The target is a DUF3108 domain-containing protein from Bdellovibrionales. Its site is a largely hydrophobic surface of strands and loops with scattered polar and charged residues, paired here with an antibody Fv.

Target sequence: MGVERLTWQVGDSANYNVNMGFIQGTMEMVVASVGADGIWMHQNVDLGFAGKQEIKTLIDAETGAIKKMIVNGKEEQVPDQNIEVISTNQEQVTVPAGTFDSMHVVAREQGKSEDINIWANPLVVPMSGMLKQVAPGPMGEITIECTAFHRN

Starting Fv: VH: QVQLVQSGAEVKKPGASVKLSCKASGFTSTKEYISWVRQAPGQGLEWMGEINPKRGTTNYAQKFQGRVTITADTSTSTAYMELSSLRSEDTAVYYCARSELFIVPGFLILLRLGFDSWGQGTLVTVSS VL: DIQMTQSPSSLSASVGDKVTITCHASQGIDSKLAWYQQKPGKAPKPLIYAASYLPSGVPSRFSGGGSGADYTLTISSLQPEDFATYYCQQNDLSSWTFGQGTKVEIK

Computed backbone of the complex, before any changes:
Amino acid sequence: MGVERLTWQVGDSANYNVNMGFIQGTMEMVVASVGADGIWMHQNVDLGFAGKQEIKTLIDAETGAIKKMIVNGKEEQVPDQNIEVISTNQEQVTVPAGTFDSMHVVAREQGKSEDINIWANPLVVPMSGMLKQVAPGPMGEITIECTAFHRN
Amino acid sequence: QVQLVQSGAEVKKPGASVKLSCKASGFTSTKEYISWVRQAPGQGLEWMGEINPKRGTTNYAQKFQGRVTITADTSTSTAYMELSSLRSEDTAVYYCARSELFIVPGFLILLRLGFDSWGQGTLVTVSS
Amino acid sequence: DIQMTQSPSSLSASVGDKVTITCHASQGIDSKLAWYQQKPGKAPKPLIYAASYLPSGVPSRFSGGGSGADYTLTISSLQPEDFATYYCQQNDLSSWTFGQGTKVEIK
Repeated sequence: MGVERLTWQVGDSANYNVNMGFIQGTMEMVVASVGADGIWMHQNVDLGFAGKQEIKTLIDAETGAIKKMIVNGKEEQVPDQNIEVISTNQEQVTVPAGTFDSMHVVAREQGKSEDINIWANPLVVPMSGMLKQVAPGPMGEITIECTAFHRN
Repeated sequence: QVQLVQSGAEVKKPGASVKLSCKASGFTSTKEYISWVRQAPGQGLEWMGEINPKRGTTNYAQKFQGRVTITADTSTSTAYMELSSLRSEDTAVYYCARSELFIVPGFLILLRLGFDSWGQGTLVTVSS
Repeated sequence: DIQMTQSPSSLSASVGDKVTITCHASQGIDSKLAWYQQKPGKAPKPLIYAASYLPSGVPSRFSGGGSGADYTLTISSLQPEDFATYYCQQNDLSSWTFGQGTKVEIK
């Protein structure tokens, strides 16, 4: 398979259901601006009774690295995540937004024993291309599924 | 499981400093934090500050700014808290406690739930 | 600067009673609240996270509720081993604040 470069455009968006055990919420992601400093992505998370988070990230257009992170109006230290890829396979995934070809990635965080399952297709869903994720969480398993997306 | 074992009791005079230790079973993640919490006799719990051992970053409660220093040595999996200019009202049991920052991969949803492990506590007595 | 105020400061109850403890935050905290139990001479232990989540090993008689600035810890049927002091705690990602505690005494 070939590797393709993804171009993020202002107004690209993806929406998700977020299930975190007894918490059921939603998330909306959008490319807010593209400029000389990089790409600003806005993420609005609504976890119902567990509150809302507004997360803004400045992404380096060349490397994809997060340069700045603002959470609820306060700049926060960008966290490290040490994720190992364990396996990859092509398969179809069905989410509320539809059924799509995907790369199913099995990964694991360094120092943890449980798998993270990711289904992505950057040619379909903008930004990271995330269609579905199943991951361990501190209050049980987390499932995130794409409900809608828009690519300009 | 993370287990936290603290250093032994201390007796100090006013004006001195004390440095307490908290040995963990390991610091394996850049999302782990060690906090220090004190409890004066018959009183409630009071958060003093925290450190991320792998990153070396600290946060201190305003009340303790300038008097508390929290450090960590990742090679020995040990966190330290030093409190200076001791007064009699600093007499308390000092606990270390662990928490974790959880981040939903790829989405940066941030969660901190609370302290999941506590040390056994260290009594510090400040008296003339 | 978020202040946490618990009510009552202390209470006495009989085995089998329903006990409710409240925690009031000086502003809304979006369920970023934990509850701890502390027995005399022991370190605190967690009871509840995220206002209402019970970690593994916590008896089901404990429950948490509330939203915004006002939260509760409920013990549905008080047991002799529930004699303890209970603390609420909030976070804002970079700091933690405890309530002053509620002492529960068994008659």

The structures are predicted, and every shift in binding is a computed estimate rather than a measurement. Antibody residues carry H: or L: for the heavy or light chain and are numbered sequentially along each; target residues have no prefix. Each trial modifies the working design, the best so far.

## Trial 1: L:D92

Changing D to L at position L:92 weakens the modelled interaction. Neither residue at this CDR-L3 position touches the target consistently. Elsewhere, L:K32 gains a hydrogen bond to the A50 backbone, so the contacts leave the loss unexplained.

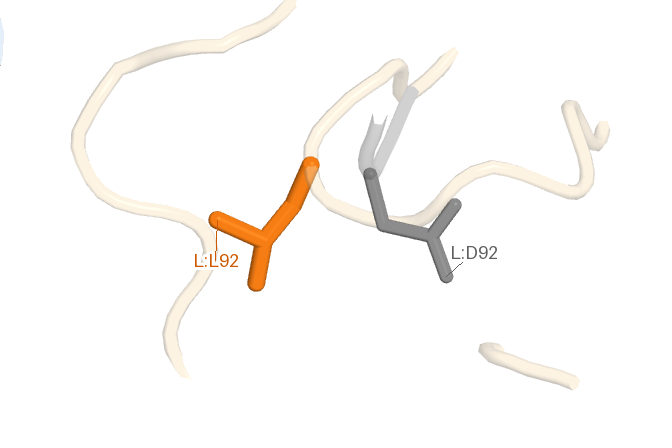
D to L at L:92, old side chain gray and new orange, with no target residue (blue in other close-ups) near enough to draw. In every panel, a dashed line is a polar contact in that particular model; some don't hold up in repeat predictions, and the text doesn't count them.

## Trial 2: H:E100

The calculation disfavors E to W at position H:100. This CDR-H3 glutamate forms a salt bridge with K112, whereas tryptophan finds no lasting partner. The likely cost is a charge pair surrendered without any packing in return.

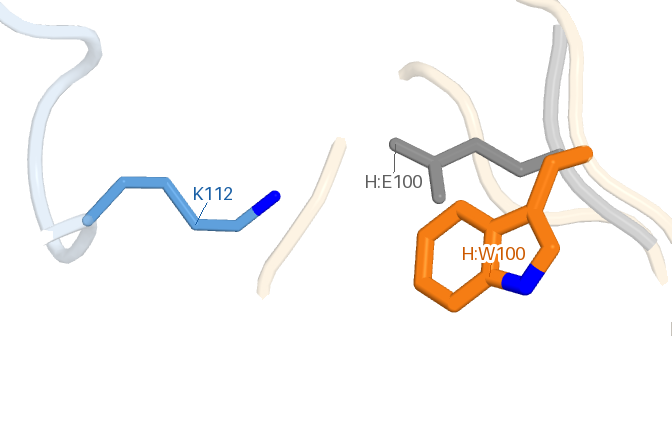
E to W at H:100, beside K112.

## Trial 3: L:Y53

With Y to L at position L:53, predicted binding is much weaker. The CDR-L2 tyrosine lies against F22 and M139, and the leucine variant cannot be placed reliably. These two loop residues may need a broad, flat ring to rest on.

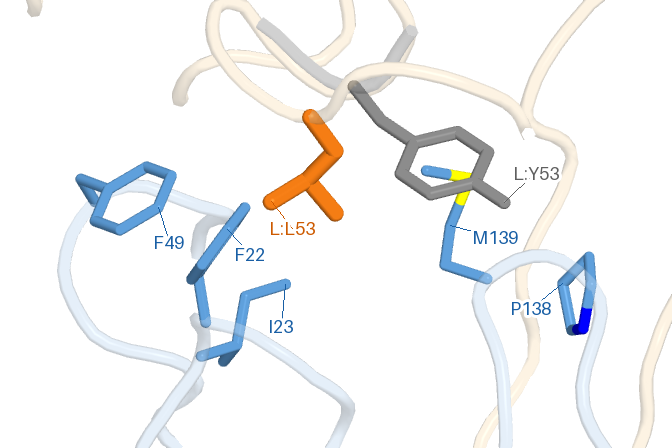
Y to L at L:53, near F22, F49 and M139.

## Trial 4: L:D30

D to N at position L:30 brings a large predicted loss. Both CDR-L1 side chains touch G51, and H:T57 adds a contact with Q77, so packing offers no explanation. Asparagine keeps the shape of aspartate, which suggests that the negative charge matters.

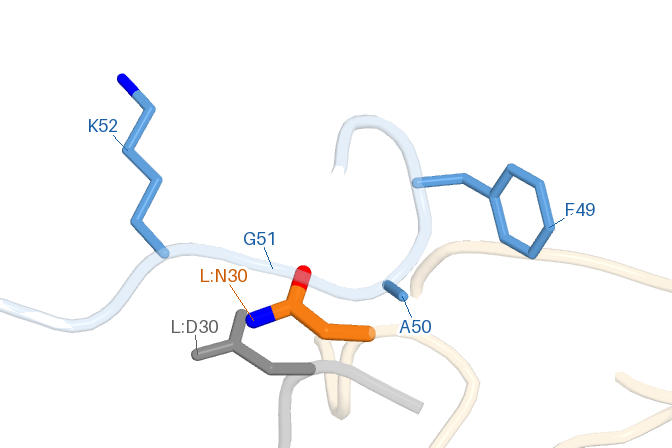
D to N at L:30, beside A50, G51 and K52.

## Trial 5: H:F102 and H:I103

Together, F to V at position H:102 and I to Y at position H:103 come out far behind in the prediction. In CDR-H3, the phenylalanine covers P136, G137, P138 and I142, while the isoleucine meets P79 and Q81 and hydrogen-bonds to Q81 through its backbone. The variant yields no dependable complex, and the blame cannot be divided between the changes.

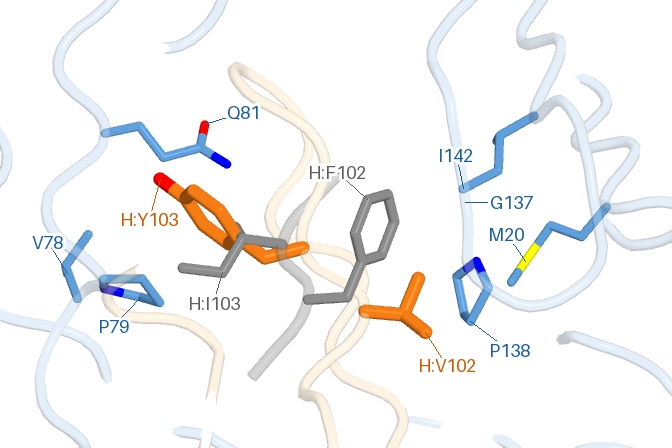
F to V at H:102 and I to Y at H:103, with P79, Q81, P138 and I142.

## Trial 6: L:D30

D to K at position L:30 is strongly disfavored by the calculation. With aspartate this position rests against G51; with lysine the antibody's placement becomes uncertain. Removing and reversing the charge both fare poorly, perhaps because of nearby K52, although no salt bridge to it is seen.

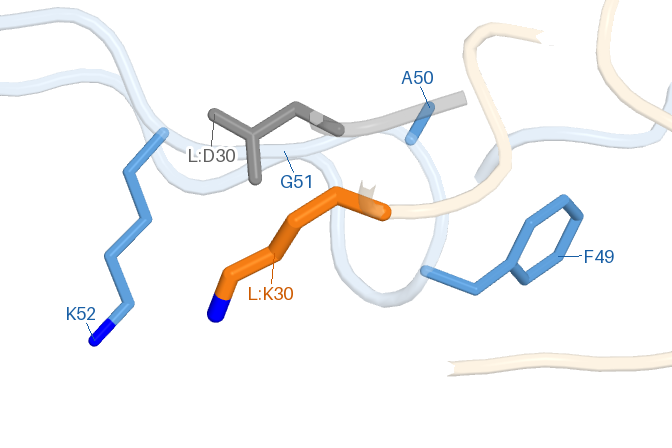
D to K at L:30, near G51 and K52.

## Trial 7: H:R55

R to Y at position H:55 strengthens the modelled interaction and enters the working design. In CDR-H2, tyrosine preserves arginine's contact with Q77 and its hydrogen bond to the V78 backbone, but trades the D80 salt bridge for a hydrogen bond to that residue's backbone. A rigid ring bearing a hydroxyl may suit the loop's exposed main chain better than a flexible cation.

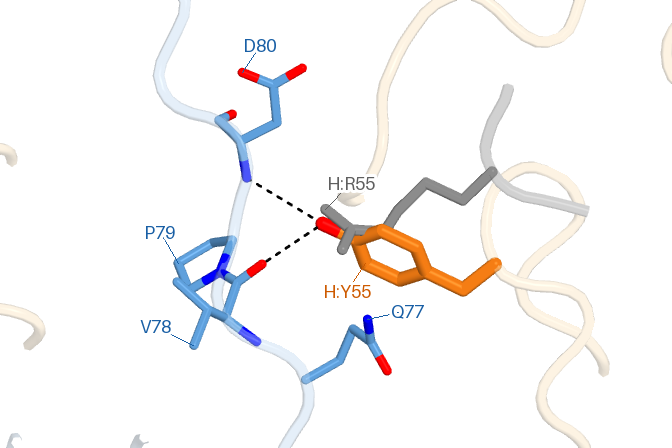
R to Y at H:55, along Q77, V78, P79 and D80.

## Trial 8: H:F102

Predicted binding is far weaker after F to G at position H:102. The ring that meets P136, G137, P138 and I142 disappears, and no trustworthy arrangement emerges. Glycine probably leaves a gap and may also loosen CDR-H3.

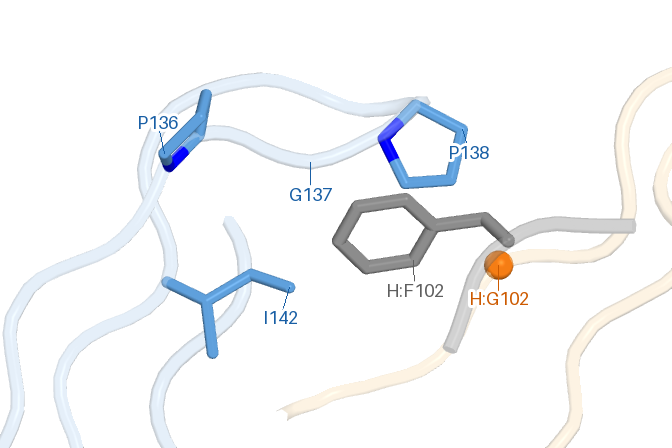
F to G at H:102, facing P136, G137, P138 and I142.

## Trial 9: H:L108

L to N at position H:108 gives a predicted gain and is kept. This CDR-H3 leucine only grazes Q43 and I55, whereas asparagine settles against M69, although H:I109 loses contact with V18. A compact amide may fit this partly polar region more comfortably, but no new hydrogen bond accounts for the gain.

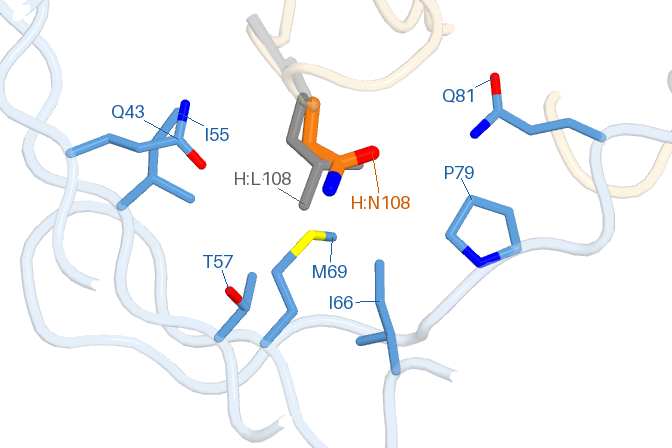
L to N at H:108, among Q43, I55 and M69.

## Trial 10: H:F102 and H:L111

Pairing F to L at position H:102 with L to W at position H:111 makes the modelled interaction much weaker. H:L102 retains only P138 of the ring's partners, and H:111 exchanges M20 for I23, L47 and A50. H:P105 leaves I116, while H:T30, H:Y55 and H:V104 gain contacts. Either change, or both, could be unsettling CDR-H3.

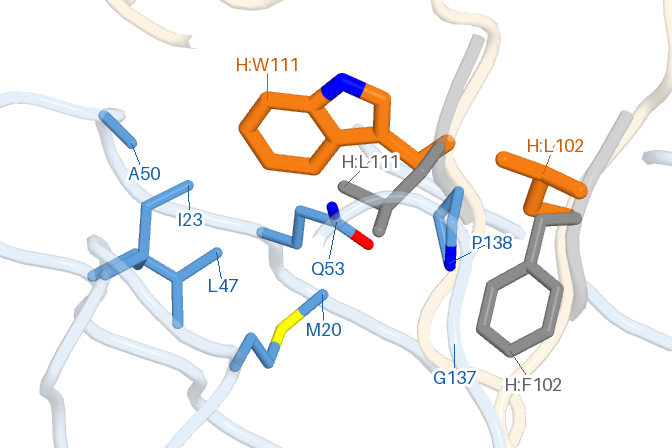
F to L at H:102 and L to W at H:111, with M20, I23, L47 and P138.

## Trial 11: H:N108

N to T at position H:108 falls far behind in the prediction. Threonine gives up M69 and, like the original leucine, merely brushes Q43 and I55. Packing against Q133 also passes from H:F107 to H:P105. Polarity alone seems insufficient, and the shorter, branched side chain may be unable to reach M69.

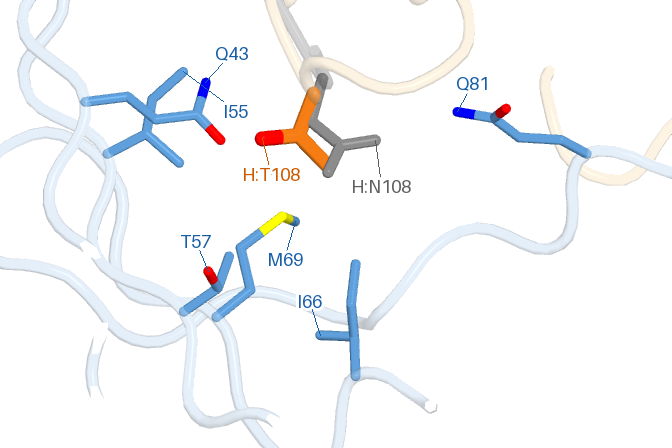
N to T at H:108, near Q43, I55 and M69.

## Trial 12: L:S31

The calculation favors S to A at position L:31, which joins the working design. Both CDR-L1 residues lie against F49. Serine's hydrogen bond to the F49 backbone in the starting complex is already absent by this stage, so alanine plausibly removes an unused hydroxyl from a nonpolar contact.

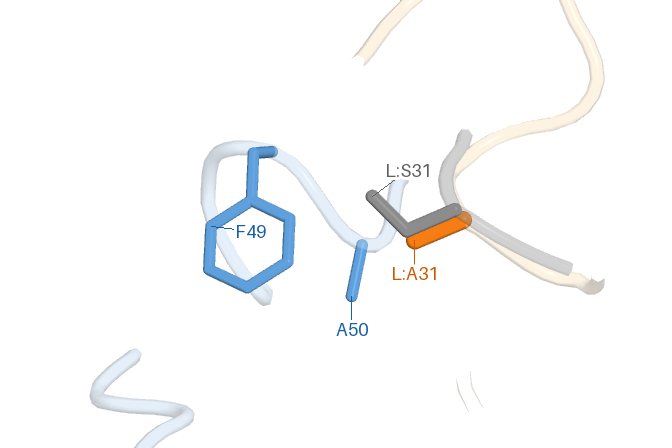
S to A at L:31, beside F49 and A50.

## Trial 13: H:L110 and L:D92

L to P at position H:110, combined with D to L at position L:92, leaves predicted binding about the same, and neither is kept. The CDR-H3 proline retains the V71 contact and the backbone hydrogen bond to Q53, and leans on Q53 instead of M69. L:92 still has no regular partner. New contacts from H:I109 to I55 and L:K32 to A50 may balance the losses, which include H:Y55 against P79.

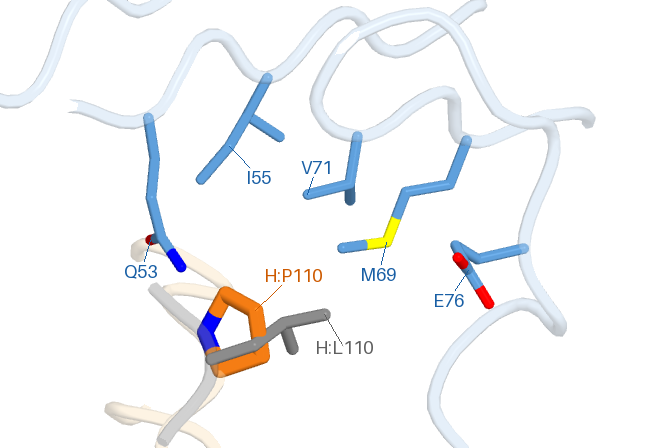
L to P at H:110, with Q53, M69 and V71.

## Trial 14: H:L110

On its own, L to P at position H:110 produces a predicted loss. Proline still touches V71, but both the M69 contact and the hydrogen bond to Q53 vanish, possibly because its ring constrains the backbone. The L:92 change thus appears to compensate in the preceding pair, despite being disfavored in the starting design: effects need not add up.

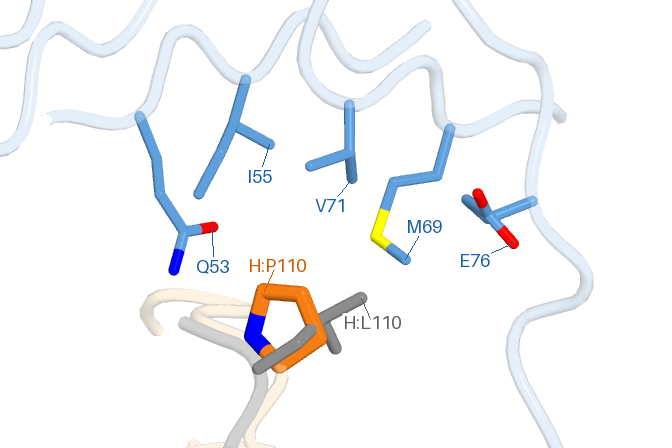
L to P at H:110, among Q53, M69, V71 and E76.

## Trial 15: H:N108

The modelled interaction gets weaker with N to D at position H:108. Aspartate keeps the M69 contact, but H:F102 parts from P136 and H:I109 from M20. Since the shape hardly differs, the penalty may come from partly burying a charge.

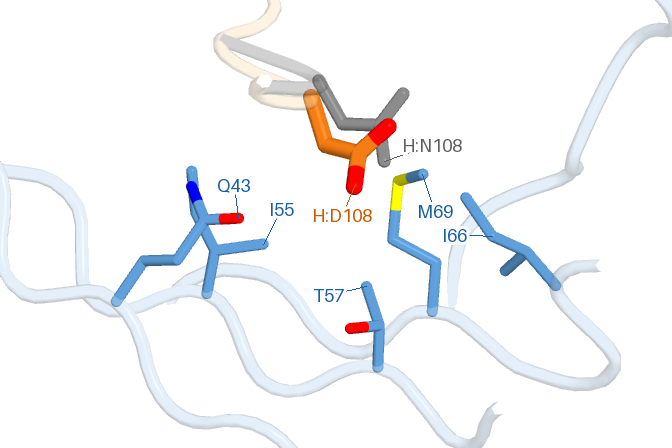
N to D at H:108, near I55, I66 and M69.

## Trial 16: H:I103

I to V at position H:103 comes out roughly level in the prediction and is not adopted. Valine holds P79 but no longer reaches Q81. H:K31 and H:Y55 lose contact with P79, and H:Y55 loses its hydrogen bond to D80. The contacts do not reveal why this costs so little.

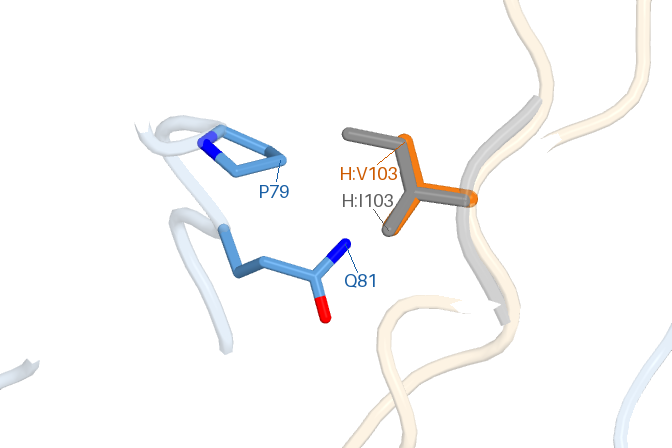
I to V at H:103, beside P79 and Q81.

## Trial 17: H:L111 and L:S52

With L to Y at position H:111 and S to L at position L:52, predicted binding is stronger, and both are retained. Tyrosine spans M20 and P138, where leucine by now meets only P138. In CDR-L2, the new leucine lies against F22 and F49, whereas serine scarcely reaches F22. H:L101, H:V104 and H:L110 also gain contacts, while H:F102 keeps only P138. Broader hydrophobic coverage is a plausible cause, though neither change is tested alone.

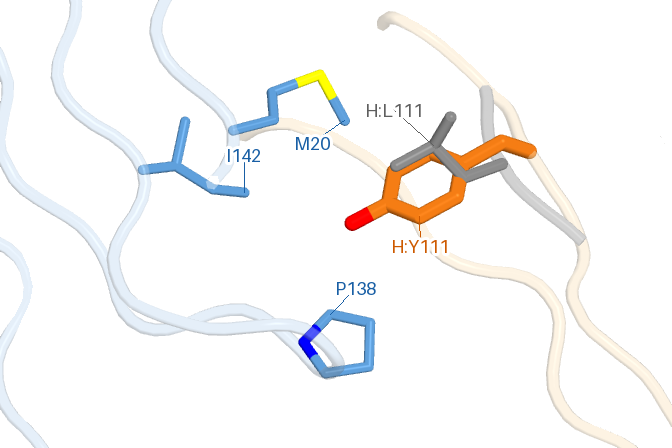
L to Y at H:111, with M20, P138 and I142.

## What the target wants

The best design carries H:Y55, H:N108, H:Y111, L:A31 and L:L52, and its predicted binding is far stronger than that of the starting Fv.

Final Fv: VH: QVQLVQSGAEVKKPGASVKLSCKASGFTSTKEYISWVRQAPGQGLEWMGEINPKYGTTNYAQKFQGRVTITADTSTSTAYMELSSLRSEDTAVYYCARSELFIVPGFNILYRLGFDSWGQGTLVTVSS VL: DIQMTQSPSSLSASVGDKVTITCHASQGIDAKLAWYQQKPGKAPKPLIYAALYLPSGVPSRFSGGGSGADYTLTISSLQPEDFATYYCQQNDLSSWTFGQGTKVEIK

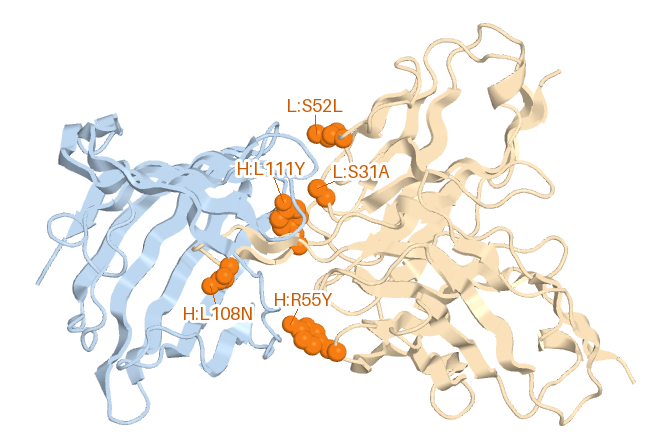
The final complex, target pale blue and binder pale orange, with side chains that differ from the start as orange spheres.

The predictions favor a largely hydrophobic CDR-H3 laid across the strands. H:F107 sits among Y16, M27, M29, M130, Q133 and I144, and the backbones of H:P105, H:F107 and H:L110 hydrogen-bond to Q133, Q43 and Q53, respectively. Of the residues tried, the calculation prefers phenylalanine at H:102 and a neutral amide at H:108, and accepts either isoleucine or valine at H:103.

Against the target's loops, it favors tyrosine at H:55 along Q77 to D80, an aromatic ring at L:53 on F22 and M139, and a small nonpolar residue at L:31 on F49. Tyrosine at H:111 and leucine at L:52 are favored as a pair. Acidic side chains are preferred at H:100, opposite K112, and at L:30.

The predictions argue against removing those charges, shrinking the rings at H:102 or L:53, placing threonine or aspartate at H:108, or introducing proline alone at H:110.